Q: The target is a MarR-family DNA-binding transcriptional regulator from Actinomycetes.

Target sequence: MGFSGPKIHCGLPLIGAVVDRLLGSDLAADPAFLLARARAVTSGTANARLAPFQLKVRSLSVLWLAGQGIGPSQRELSEFLGLDPSQVVALVDDLQRRGLVERRPDERDRRSRIIVATPAGRELLQQALTEVRAAGDTSFAALTGHERKTLTELLTKVAFGGRPAAQ

Starting minibinder sequence: QTRSDELRWEILSLPDDFLDYQEDHNAWVGILKAHGNPDDSPIIVDLYKQYRRVRKEYLAELKKLKAQLAEAEAEEAAEAAAQ

This is the structural model for those sequences.
Amino acid sequence: MGFSGPKIHCGLPLIGAVVDRLLGSDLAADPAFLLARARAVTSGTANARLAPFQLKVRSLSVLWLAGQGIGPSQRELSEFLGLDPSQVVALVDDLQRRGLVERRPDERDRRSRIIVATPAGRELLQQALTEVRAAGDTSFAALTGHERKTLTELLTKVAFGGRPAAQ
Amino acid sequence: QTRSDELRWEILSLPDDFLDYQEDHNAWVGILKAHGNPDDSPIIVDLYKQYRRVRKEYLAELKKLKAQLAEAEAEEAAEAAAQ
């Protein structure tokens, strides 16, 4: 279901070729490089499995947070997901048009909206999470279950350090 | 599945694909700078040239899709009103 434009064709190969030409050293062991490469591999696998739901990782992430019963604001979604506010609005608009989420006034800040999953949204979320787990099994196939748990712990330290996560 | 539904999916998907590319581009520029390649180095300049080309193509396609969506929505609204 993806767009077949030049951007899709310009995945990782050109960036990799540039890095090989420049560094010629211990790049393959650099944690920042490994994180960038691992993200590209895992996001592709997840998006492929989510396509039948007309979801991608970013829109699933919005639906997932909306389904937690917390009622995140659009600002909290933007900060936590690292997306511009207009991108969050577009994702929420699509989910709302499909009857998967609702916008409600934020009782703590009437200038903002909270995003709440509908019953249909929660049902789709559970189906999509099954596919995300399957994508994880594919992406992390080289790791044991213990190694996957350890990886999660280590990535949590890196992603959130000693600071609370942005909402 | 209406034509407008399909176009809305494409309009949602294309910016998401571009964000993936942009995040990768930003990460690689950061890595290269940390390894002694300033903004005016040939490698960084080539990455910026590629980024501008990809972004231009992305914006053109997004504009085209949005125009097609507006057309599809108008046609569907006219059909609904005629019933």

A: All structures and binding outcomes here are computational predictions, not experimental measurements.

Q: Do the binder replacements F18->R and D24->T together raise, lower or preserve binding?

A: They lower predicted binding sharply. In the starting design, D24 on the binder's first helix forms a salt bridge with target R39, while F18 on the same helix has no consistent target contact. The variant cannot be placed reliably on the target. Threonine removes the charge that pairs with R39, and losing the phenylalanine might disturb the binder's own packing, but this pair cannot separate those effects. The starting design remains the running best.

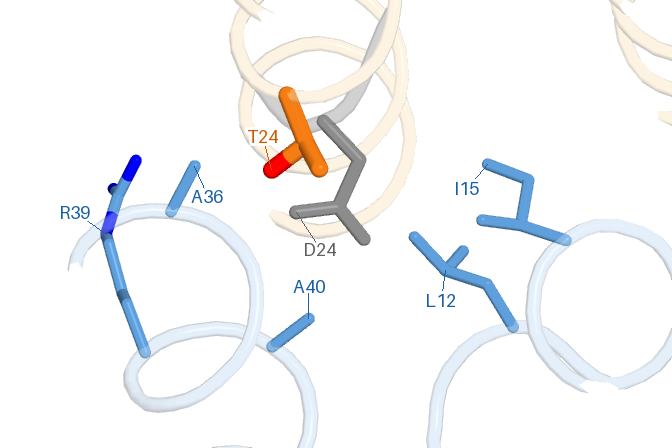
Binder D24->T near target A36, R39 and A40, with the old side chain gray, the new one orange and target residues blue. Only one of the repeated predictions is pictured each time, with dashes for its possible hydrogen bonds; the text follows the consensus of the predictions, so the two can differ.

Q: Should I expect L19->R with Y58->N to leave binding intact, or change it?

A: Expect a change for the worse. Binder L19, on the first helix, rests against target R58 and Q87, while binder Y58, on the second, makes no lasting target contact. No dependable bound arrangement emerges for the variant. An arginine beside target R58 could be repelled, and removing the tyrosine could loosen the binder's fold. Neither replacement is kept.

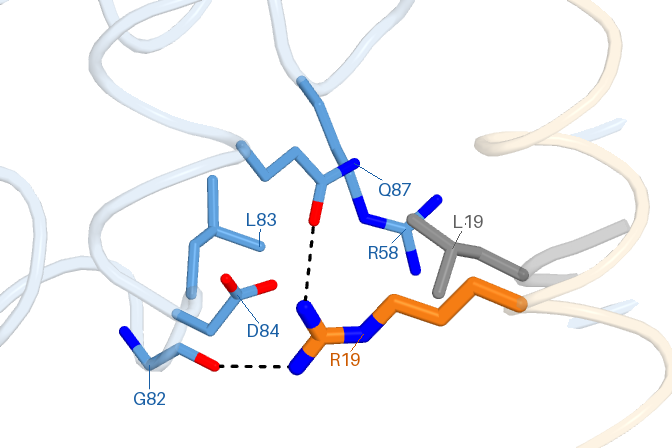
Binder L19->R among target R58, L83, D84 and Q87.

Q: Does R8->H sacrifice binding strength?

A: No, predicted strength improves. Binder R8, early in the first helix, lies against target R97, bringing positive charges close together. Histidine keeps that packing and adds a hydrogen bond to R97. Because it is mostly uncharged, it probably also relieves the repulsion. Farther along, binder Y21 gains contact with target I8, and binder W28 with target L12. This variant becomes the running best.

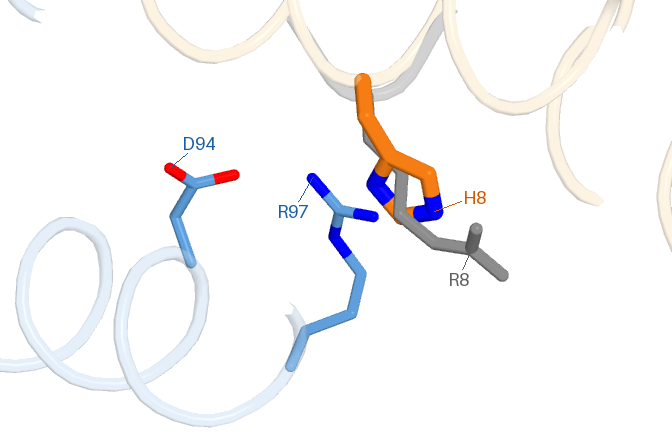
Binder R8->H beside target D94 and R97.

Q: Does a variant with only D24->T added outperform the running best at binding?

A: No, they are predicted to perform alike. In the running best, binder D24 only grazes target L12 and lacks the starting design's salt bridge, so there seems little to lose when threonine makes no regular contact. This points toward F18->R as the trouble in the earlier pair, although the changed background leaves that uncertain. D24 stays.

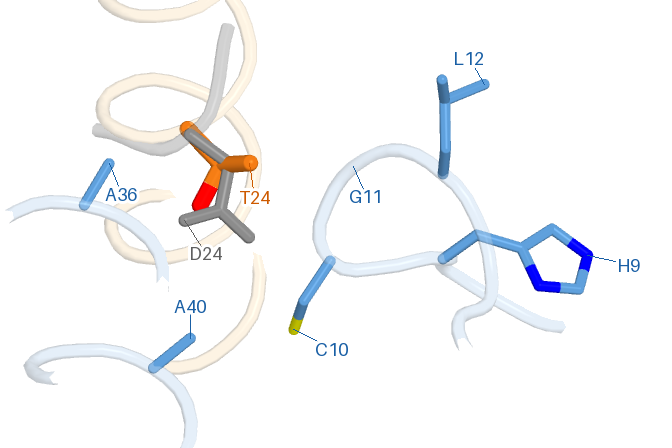
Binder D24->T with target G11, L12, A36 and A40.

Q: Does L12->V make this a weaker binder of the target?

A: No, predicted binding is essentially unchanged. Binder L12, on the first helix, sits against target D94, and the smaller valine still reaches it. The variant also gains a salt bridge from binder D5 to target R97 and a hydrogen bond from binder S13 to target K56, yet these bring no clear benefit. Leucine is retained.

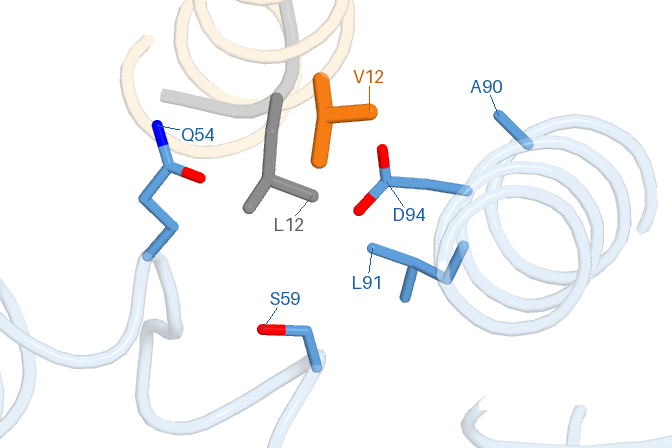
Binder L12->V near target S59, L91 and D94.

Q: Is the variant combining L12->F and W28->L an improvement over the running best?

A: No, its predicted binding is on par. Phenylalanine at binder position 12 keeps target D94 and also reaches K56, S59 and L91, while binder S13 gains hydrogen bonding to K56. Later in the same helix, binder W28 covers a hydrophobic patch formed by target L12, I15, L27 and F33, whereas leucine only brushes the first two. A gain at one site may offset a loss at the other, but neither replacement appears alone. Both are set aside.

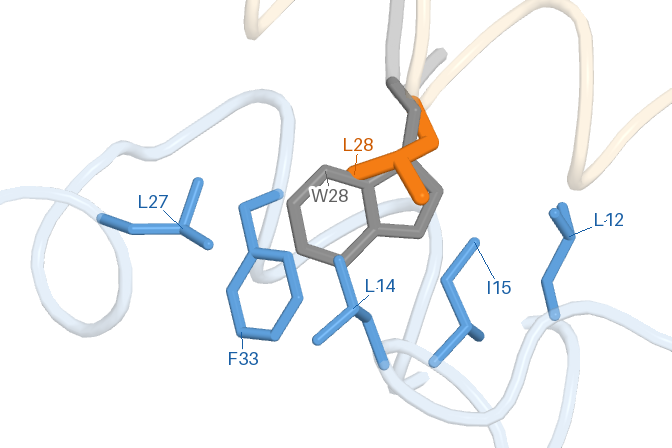
Binder W28->L with target L12, I15, L27 and F33.

Q: Does E23->I raise, lower or preserve binding?

A: It raises predicted binding. Binder E23, on the first helix, forms salt bridges with target R39 and R58, which isoleucine only skims. The binder shifts on the target: its H35 gains packing with target L27, while its L19 loses target Q87 and its Y21 loses target I8. These contacts do not readily explain the gain, though the shifted arrangement may fit better overall. E23->I joins R8->H in the running best.

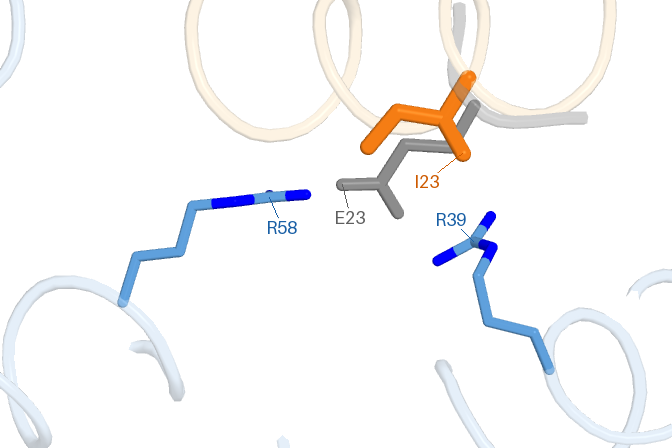
Binder E23->I beside target R39 and R58.

Q: Should I expect W9->V to leave binding intact, or change it?

A: Expect a large change for the worse. Binder W9, on the first helix, spreads its broad ring across target A51, Q54, L55 and K56. With valine, the binder has no trustworthy placement. Such a short, branched side chain probably cannot cover that surface, which suggests the tryptophan is an anchor. W9 stays.

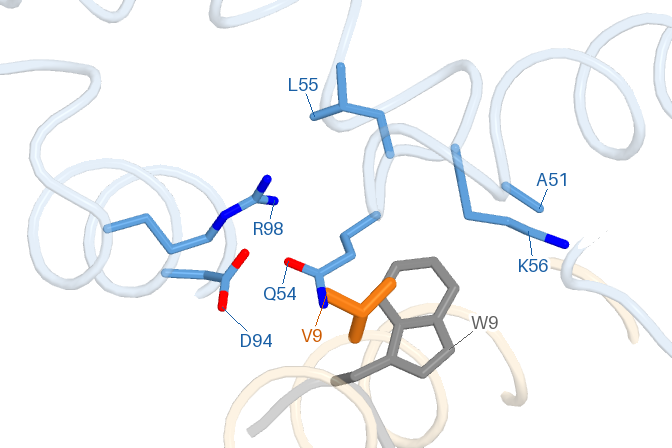
Binder W9->V with target A51, Q54, L55 and K56.

Q: Does D20->Q sacrifice binding strength?

A: Yes, a great deal of predicted strength is lost. Binder D20, midway along the first helix, pairs its negative charge with target R39 and R58. The variant's position on the target is uncertain. Glutamine can form hydrogen bonds, but it is neutral and longer, so it probably cannot substitute for aspartate between these arginines. D20 is retained.

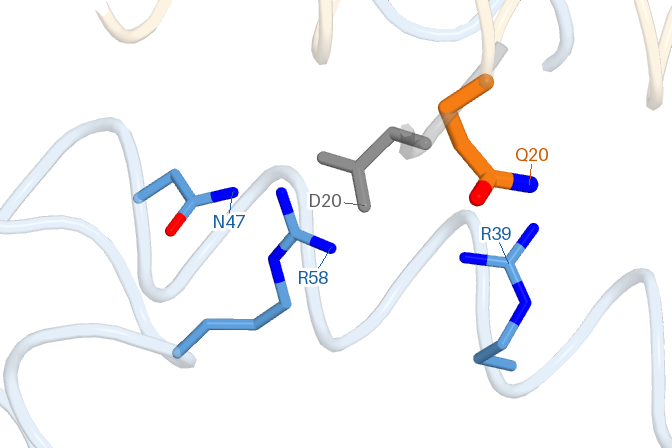
Binder D20->Q near target R39, N47 and R58.

Q: Does the H8->R variant, restoring the original residue, outperform the running best?

A: No, it is predicted to underperform. Either side chain lies against target R97, but arginine brings back the neighboring positive charge, and binder H35 loses its contact with target L27. Histidine is favored here even without its earlier hydrogen bond, which supports charge repulsion as the explanation. H8 stays.

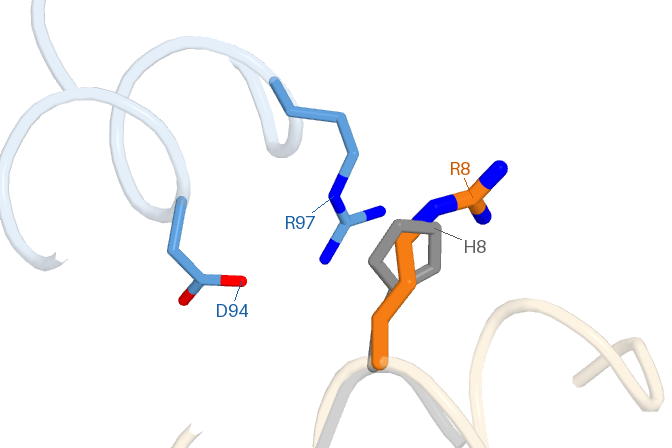
Binder H8->R beside target D94 and R97.

Q: Does D16->W make this a weaker binder?

A: Yes, much weaker in the prediction. Binder D16, on the first helix, nestles against target K56 and R58, forms salt bridges with them, and has a backbone hydrogen bond with R58. The variant yields no convincing complex. Tryptophan removes the negative charge and adds considerable bulk, and either could spoil this close polar fit. D16 is kept.

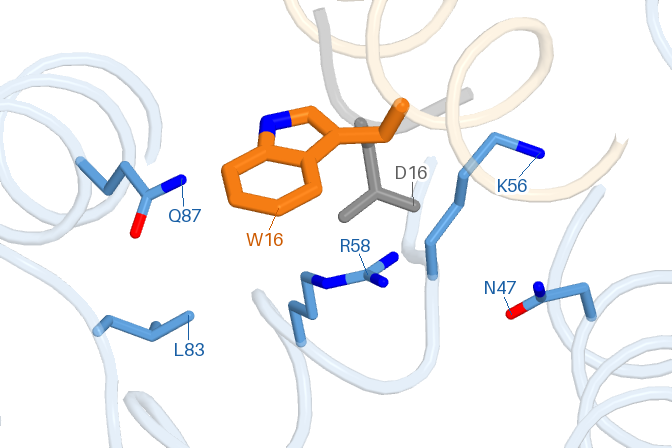
Binder D16->W among target N47, K56, R58 and Q87.

Q: Is the Y21->R variant an improvement over the running best?

A: No, it is a large predicted step backward. Binder Y21, on the first helix, has no persistent target contact in the running best, and the variant cannot be positioned with confidence, so contacts do not explain the drop. Extra positive charge near the binder's acidic stretch may be unfavorable, or the ring may support the fold. Y21 stays.

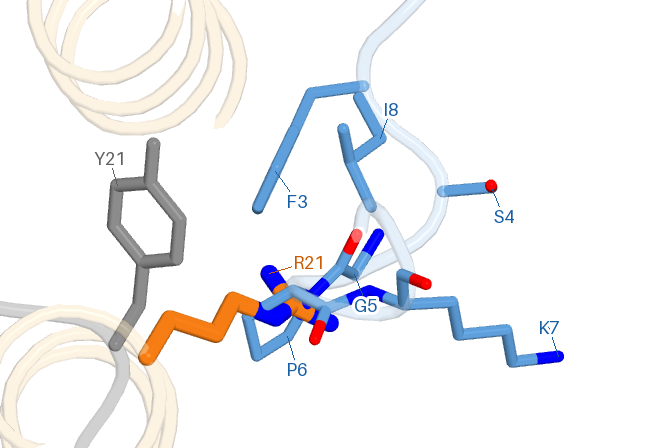
Binder Y21->R, overlaid on the earlier design's pose, with target F3, P6, K7 and I8.

Q: Does D5->P raise, lower or preserve binding?

A: It lowers predicted binding severely. Binder D5 makes only glancing contact with target Q54 and R97, yet the variant has no reliable bound position. Proline restricts the backbone and lacks the amide hydrogen used in helical bonding, so it may distort the start of the helix that carries binder H8 and W9. The replacement is dropped.

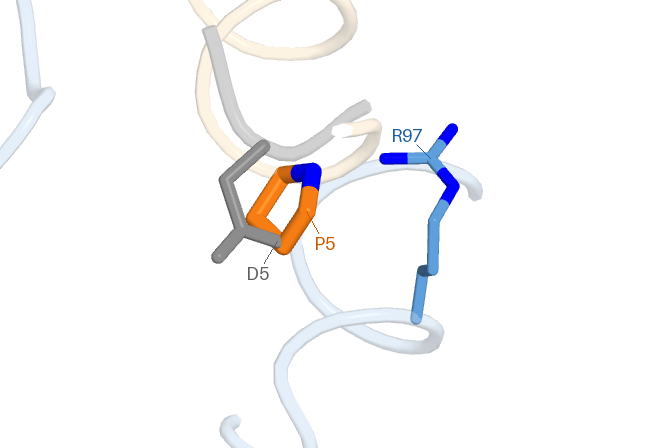
Binder D5->P near target R97.

Q: Should I expect D16->H with D17->M to leave binding intact, or change it?

A: Expect it to become much worse. Binder D16 forms salt bridges with target K56 and R58, and its neighbor D17 also pairs with K56. How the variant would sit is unresolved. Losing these acids beside a positive patch is a plausible cause, consistent with D16->W, but the share due to D17->M is unknown. Both aspartates stay.

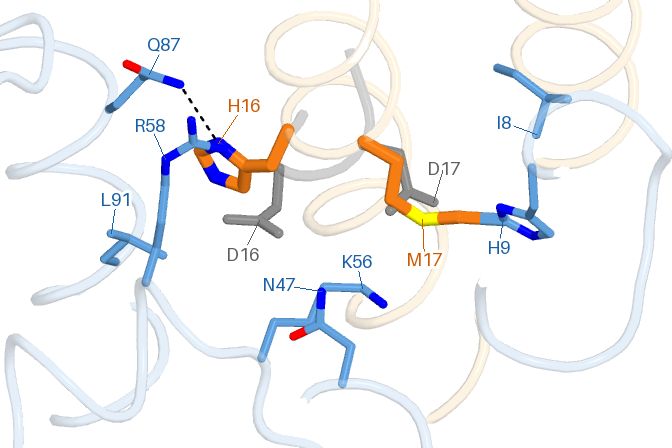
Binder D16->H and D17->M with target N47, K56, R58 and Q87.

Q: Does Q50->R sacrifice binding strength?

A: No, predicted strength is preserved. Binder Q50, on the second helix, just reaches target G11, and arginine makes similarly light contact with target H9, C10 and G11. The binder shifts, and its L14 loses packing with target F3. Position 50 appears peripheral enough to accept either polar side chain. The running best keeps Q50.

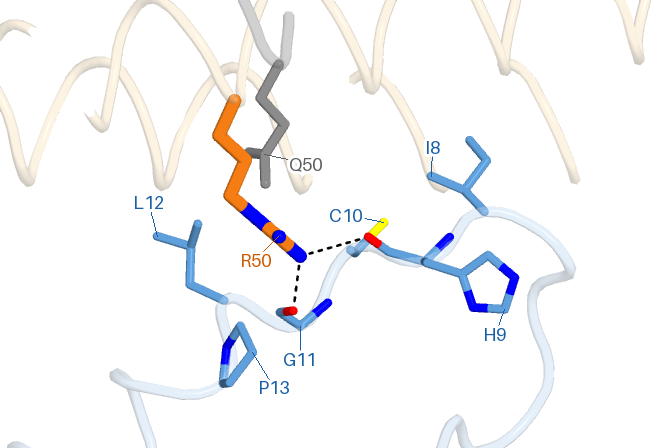
Binder Q50->R near target H9, C10 and G11.

Q: Does the variant with E6->Q and P15->T outperform the running best?

A: Yes, it is predicted to outperform by a wide margin. Both positions lie in the binder's first helix. E6 has no stable target contact and glutamine only brushes target Q54, while neither residue at position 15 consistently meets the target. The binder shifts, bringing its L12 against target K56 and its L19 back against target Q87, although its D16 loses the salt bridge with K56.

Direct contacts hardly explain so large a gain. Removing a proline may let the helix settle better, and removing a charge may also matter, but neither replacement can be credited alone. Both are carried forward.

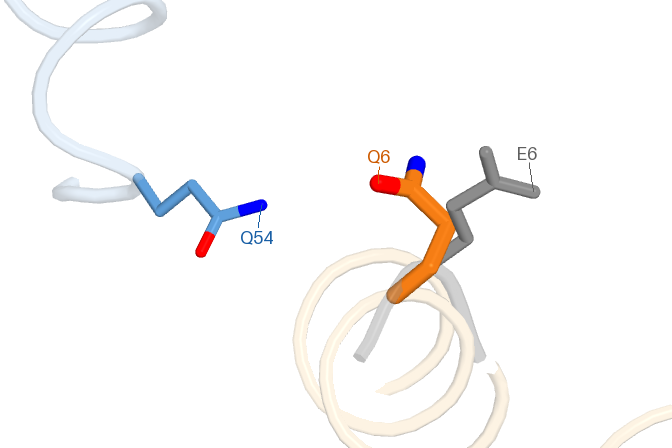
Binder E6->Q beside target Q54.

Q: Which design is best overall?

A: The one carrying E6->Q, R8->H, P15->T and E23->I. Its predicted binding is far better than the starting design's, and its interface is modelled with confidence.

Final sequence: QTRSDQLHWEILSLTDDFLDYQIDHNAWVGILKAHGNPDDSPIIVDLYKQYRRVRKEYLAELKKLKAQLAEAEAEEAAEAAAQ

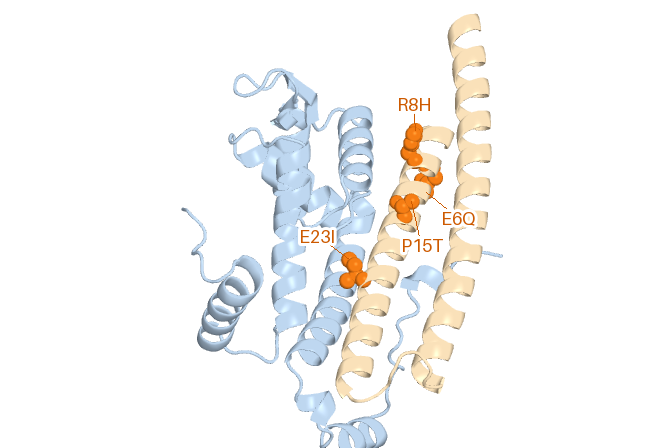
The whole final complex, with the target pale blue, the binder pale orange and side chains that differ from the start as orange spheres.

Q: What does this target want from a binder?

A: The predictions favor a helix that presents acids to the target's positive patch. Binder D16 pairs with target R58, D17 with K56, and D20 with R39 and R58, with single replacements supporting D16 and D20 most directly. Not every possible salt bridge helps, since isoleucine is preferred to glutamate at binder position 23.

Around that center, they favor a broad aromatic side chain at binder position 9, against target A51, Q54, L55 and K56, and histidine over arginine at position 8, beside target R97. Hydrophobic packing extends the interface: binder L19 meets target R58 and Q87, and binder W28 and I31 meet target F33. Binder position 12 accepts leucine or valine, and also phenylalanine when paired with W28->L.

The predictions argue against shrinking binder W9, trading D16 or D20 for larger neutral residues, or placing arginine at positions 8 and 21. Arginine at 18 and 19 is also suspect, though only from paired replacements. They favor keeping proline out of the binding helix, clearly at position 5 and possibly at 15.